Client: A leucine on one strand, with acidic residues nearby, marks this site on the nucleoid-associated protein DD384_02910 from the Terrabacteria group. The target sequence is: MNQMQQMLQQAQKMQRQLQKAHAELDTKEFTVEKAGLVTVVLTGDKKVKSISIDKDALNPDDAEMVQDTIIAAINEAIDQITEANNKIDEEITGRSGGLF

The starting antibody Fv, numbered sequentially along each chain, is: VH: DVQLQESGPSLVKPSQTLSLTCSVTGDSISSDNWSWIRKFPGNRLEYMGYVSDSGTTYYNPSLKSRISITRDTSKNQYYLDLNSVTTEDTATYYCANYGGEYWGQGTLVTVSA VL: DIVLTQSPATLSVTPGNSVSLSCRASQSVGYDLHWYQQKSHESPRLLIKAAKYRVSGIPSRFSGSGSGTDFTLSINSVETEDFGMYFCQQSKSENRTFGGGTKLEIK

Consultant: That leucine is target L37. I label every antibody residue heavy or light. All structures and binding outcomes here are computational estimates, and none has been measured.

Client: What does light Y53I do? This CDR-L2 tyrosine lies against target L37, D56, A57 and M65 and hydrogen-bonds to D62.

Consultant: Predicted affinity decreases, and no reliable pose emerges. Isoleucine probably cannot replace the broad ring and its hydroxyl. The starting design remains the parent, meaning the best so far.

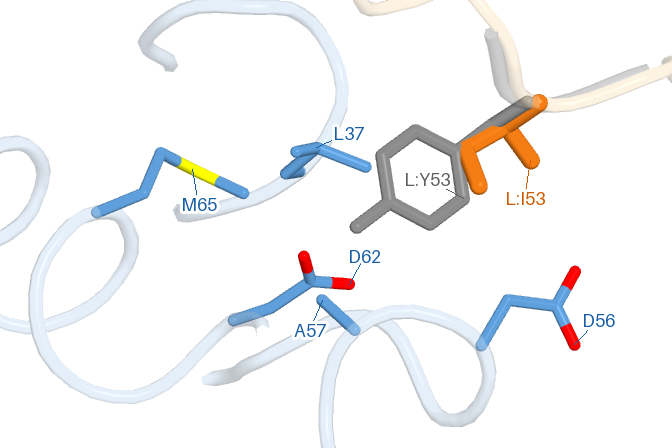
Light Y53I near target L37, D56, A57, D62 and M65, with the old side chain gray, the new one orange and target residues blue. These views use one predicted model apiece and draw its polar contacts as dashes; the text follows the consensus of the predictions, so the two can differ.

Client: And heavy N33L, in CDR-H1? The asparagine hydrogen-bonds to the backbone of target T31.

Consultant: This design is superior by the score and becomes the parent. Leucine rests against target T31, and light Y31 gains contact with target A35. Nonpolar packing seems to suit this spot better than the hydrogen bond.

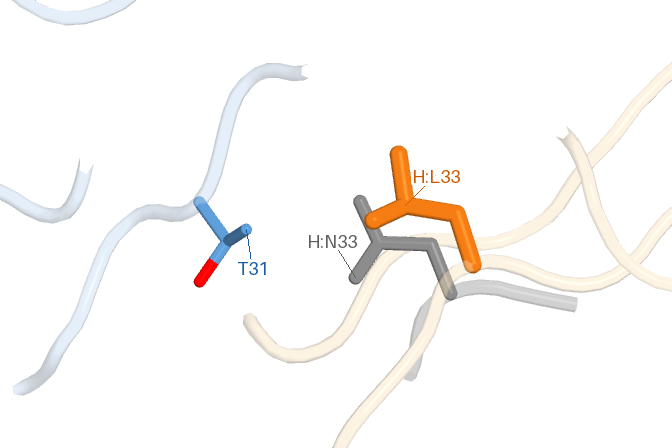
Heavy N33L beside target T31.

Client: Light E94, in CDR-L3, sits near the like charge of target E76. How does light E94R fare?

Consultant: It is expected to reduce affinity, so the parent stays. Reversing the charge looks attractive, but there is no dependable pose to explain the loss.

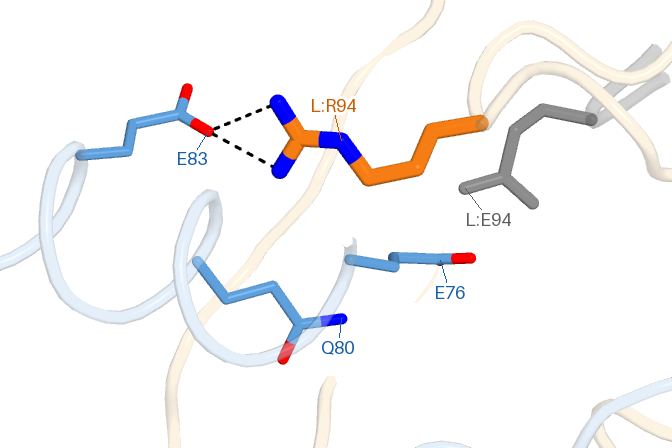
Light E94R with target E76, Q80 and E83.

Client: What about heavy S54Y with light Y53H? The CDR-H2 serine touches target F30 and makes a backbone hydrogen bond to target K28, while the tyrosine covers the target L37 patch.

Consultant: Predicted affinity decreases sharply, and the pair is dropped. The pose is uncertain. Crowding at the serine's position or lost coverage from the smaller histidine ring could be responsible.

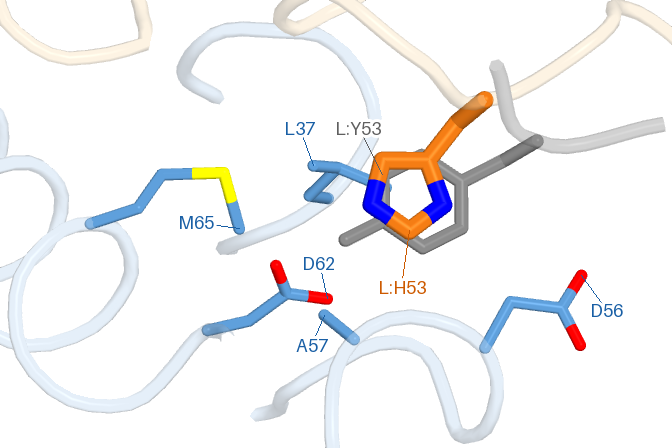
Light Y53H among target L37, D56, A57, D62 and M65.

Client: Take light K49Y/Y53H/S91M. The framework lysine packs against target G36, hydrogen-bonds to its backbone and forms a salt bridge with target D54. The tyrosine covers its usual patch, and the serine grazes target A35.

Consultant: By the score it is far inferior to the parent, and it cannot be placed confidently. Losing both the lysine's charge and the tyrosine's reach is a plausible cause, though no edit is isolated.

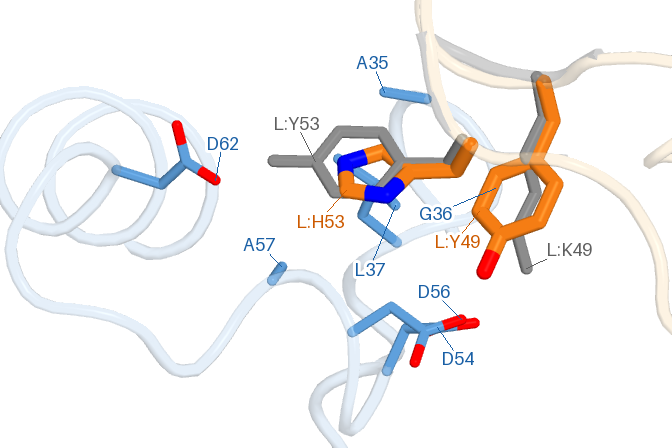
Light K49Y/Y53H overlaid on the parent's pose, near target G36, L37, D54 and D62.

Client: Heavy T56, in CDR-H2, only brushes target Q80. What happens with heavy T56Q?

Consultant: Predicted affinity is essentially unchanged, so threonine stays. Glutamine reaches target F30 and hydrogen-bonds to the backbone of Q80. The cost of ordering a flexible polar side chain may cancel those gains.

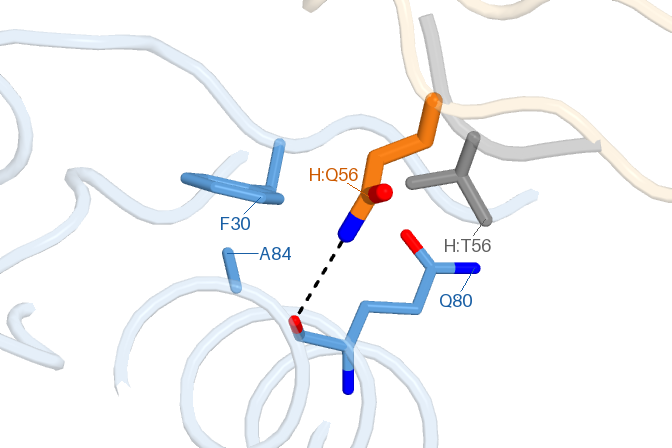
Heavy T56Q with target F30, Q80 and A84.

Client: How about light D32L/K49P/E94I? The aspartate lightly touches target A35, the lysine holds target G36 and D54, and the glutamate lies near target E76.

Consultant: Together they are expected to reduce affinity greatly, and none is kept. No trustworthy pose results. Proline cannot form the salt bridge and may distort the framework, but the other edits could contribute too.

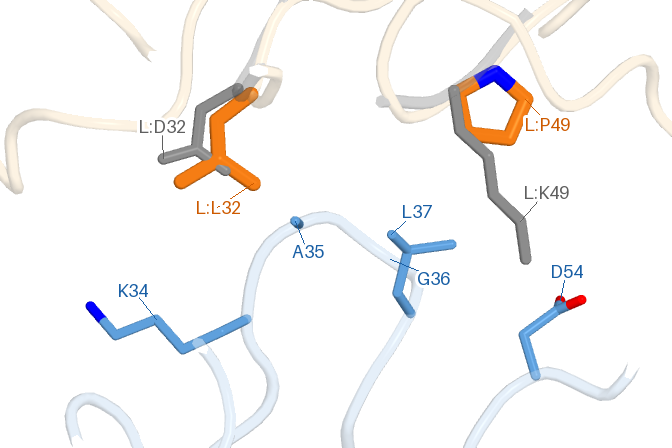
Light D32L/K49P overlaid on the parent's pose, near target A35, G36 and D54.

Client: And heavy S54G alone, replacing the serine that meets target K28 and F30?

Consultant: The design is inferior by the score and is set aside. Its pose is unresolved. Glycine could still make a backbone hydrogen bond, so I suspect lost side-chain packing or a looser loop.

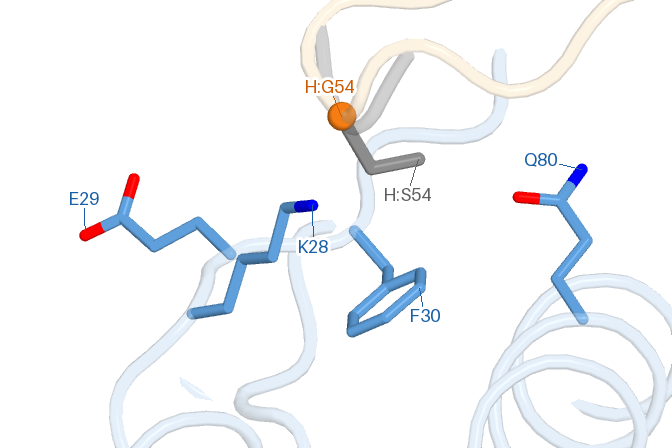
Heavy S54G overlaid on the parent's pose, beside target K28, E29, F30 and Q80.

Client: Heavy G99, in CDR-H3, makes glancing contact with target E33. What follows from heavy G99R?

Consultant: Predicted affinity decreases, so glycine stays. Despite the nearby acid, no convincing pose appears. The loop may need glycine's flexibility or lack room for arginine.

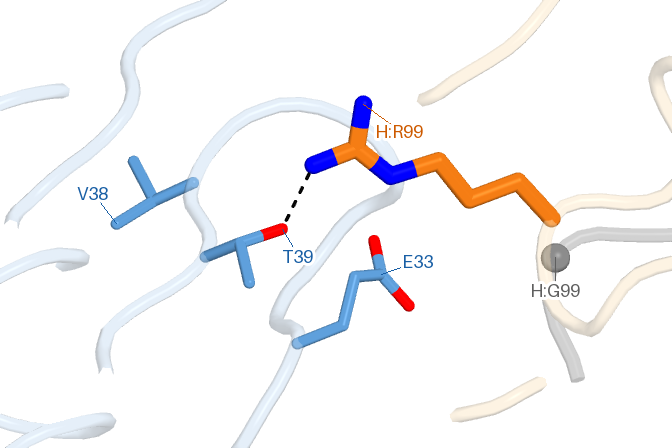
Heavy G99R near target E33, V38 and T39.

Client: Consider heavy S54F with light K52V/E94R. The serine meets target K28 and F30, the lysine forms a salt bridge with target D62, and the glutamate neighbors target E76.

Consultant: This combination is far inferior by the score and is discarded. Without a reliable pose, I can only suggest the missing salt bridge or the bulky phenylalanine, on top of an arginine already unfavorable alone.

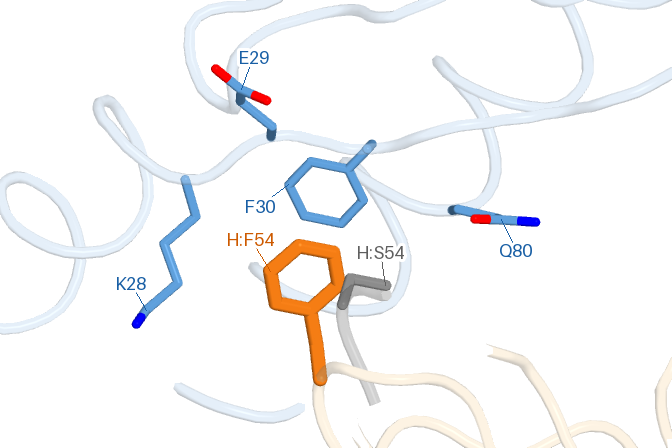
Heavy S54F with target K28, E29, F30 and Q80.

Client: What of heavy D32G/T56I? The aspartate has no stable target contact, and the threonine just reaches target Q80.

Consultant: Predicted affinity increases greatly, making this the parent. Isoleucine packs against target F30 and Q80. Glutamine also reaches F30 without benefit, so nonpolar character may matter. However, glycine could help by reshaping CDR-H1 or removing negative charge near an acidic target, so the credit belongs to the pair.

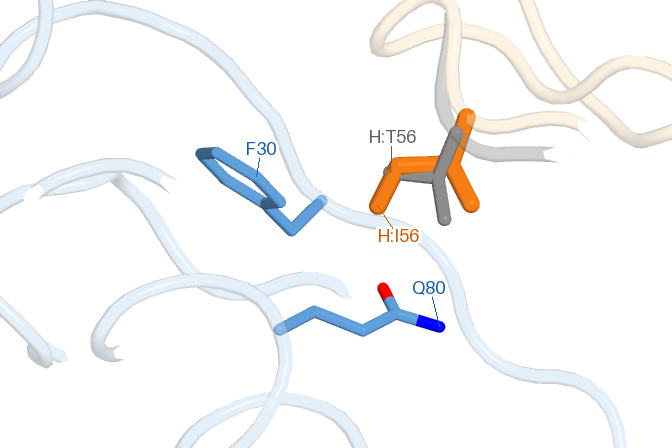
Heavy T56I beside target F30 and Q80.

Client: How does heavy L33I/S54M with light E94R compare? In this parent, the leucine rests on target T31, the serine contacts target K28 and F30, and the glutamate remains near target E76.

Consultant: It is expected to reduce affinity, and the parent stands. Isoleucine only skims target T31, methionine lies against E29 instead, and arginine scarcely reaches E76 and Q80. Light K49 gains contact with target L37, but poorer heavy-chain packing may outweigh that.

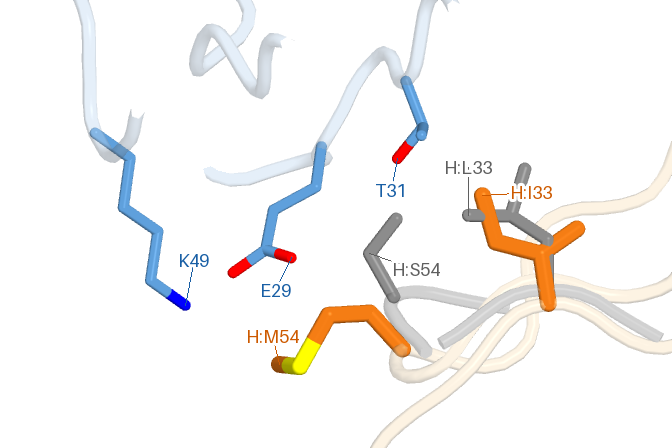
Heavy L33I/S54M near target E29, T31 and K49, with the parent overlaid on the new pose.

Client: And heavy D53G with light E94R? The CDR-H2 aspartate packs against target T31 and hydrogen-bonds to its side chain and backbone, but lies near the like charge of target E29. The glutamate still faces target E76.

Consultant: Predicted affinity decreases steeply, so the design is dropped. The pose shifts, with arginine engaging target G36 and D54, the partners of light K49 in the parent. Glycine makes no steady contact, heavy S54 loses its target K28 hydrogen bond and F30 packing, and heavy I56 leaves target Q80. Arginine may be drawing the antibody into a poorer position.

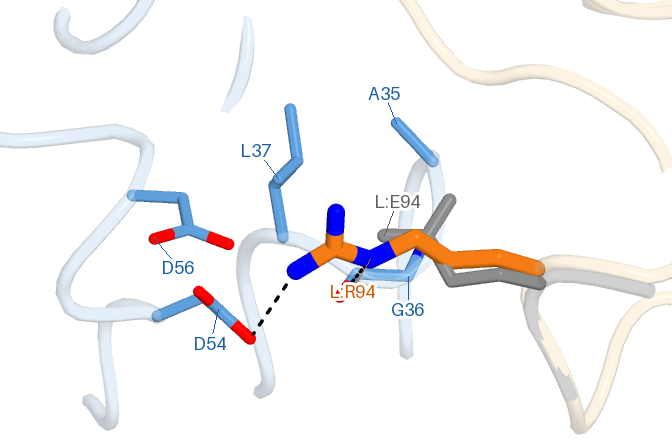
Light E94R near target G36, L37 and D54, with the parent overlaid on the new pose.

Client: What about heavy D53G alone, removing that same aspartate from beside target T31 and E29?

Consultant: It is expected to enhance affinity and is carried forward, which implicates light E94R in the preceding loss. Glycine has no stable contact, and the same heavy S54 and I56 contacts disappear. Now, though, heavy S54 hydrogen-bonds to the backbone of target E29, and heavy I56 meets target K28. Relief of charge repulsion probably helps the loop settle there.

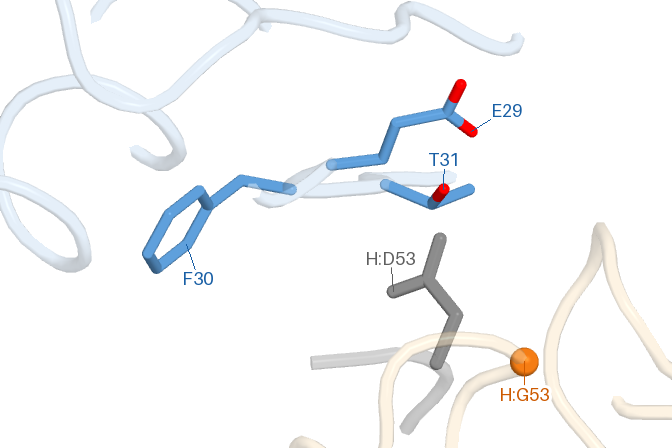
Heavy D53G with target E29, F30 and T31.

Client: What comes of light V55L/K92F/E94R? The valine has no steady target contact, the lysine grazes target K34, and the glutamate is close to target E76.

Consultant: The design is superior by the score, and all three edits are kept. Arginine forms a salt bridge with target E76 and packs against Q80. Leucine makes no stable contact, and phenylalanine only brushes target K34. Yet without those two edits, this is the far inferior design with the shifted pose. One or both apparently let arginine fit, although their contacts do not show how.

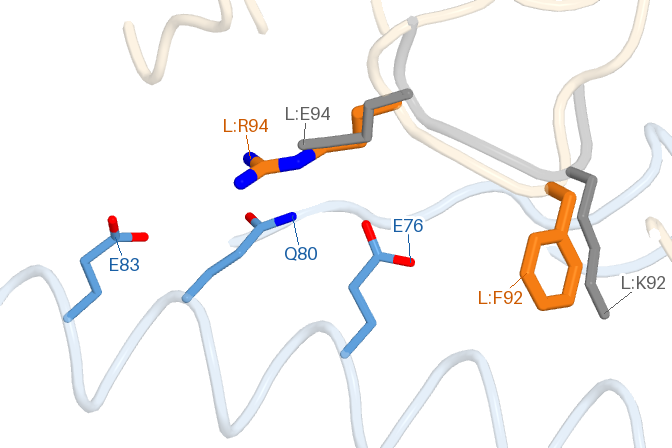
Light K92F/E94R with target E76, Q80 and E83.

Client: Which design is best overall?

Consultant: That one, which is far superior to the start by the score and has a confidently predicted interface. It carries heavy D32G/N33L/D53G/T56I and light V55L/K92F/E94R: VH: DVQLQESGPSLVKPSQTLSLTCSVTGDSISSGLWSWIRKFPGNRLEYMGYVSGSGITYYNPSLKSRISITRDTSKNQYYLDLNSVTTEDTATYYCANYGGEYWGQGTLVTVSA VL: DIVLTQSPATLSVTPGNSVSLSCRASQSVGYDLHWYQQKSHESPRLLIKAAKYRLSGIPSRFSGSGSGTDFTLSINSVETEDFGMYFCQQSFSRNRTFGGGTKLEIK

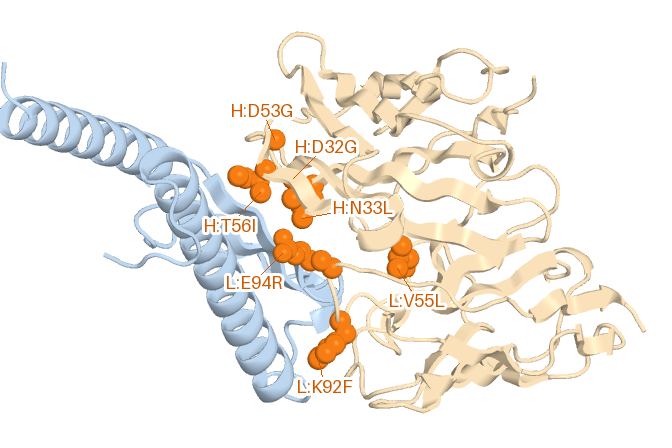
The whole final complex, with the target pale blue, the binder pale orange and side chains that differ from the start as orange spheres.

Client: So what does this target want from a binder?

Consultant: The predictions favor tyrosine at light 53, covering target L37 and M65, flanked by light K49 and K52 pairing with target D54 and D62. Those lysines are replaced only in combinations, so their individual worth is less certain. Light Y31, D32, H34 and A50 surround target A35, and heavy Y98 rests on target E33.

Along target K28 to T31, the favored heavy chain has leucine at 33, glycine at 53, serine at 54, and isoleucine at 56 together with glycine at 32. The predictions argue against an acid beside target E29, arginine at heavy 99, and replacing light Y53 or heavy S54. They also warn against adding positive charge just because an acid is near: arginine at light 94 is favored only alongside light V55L/K92F.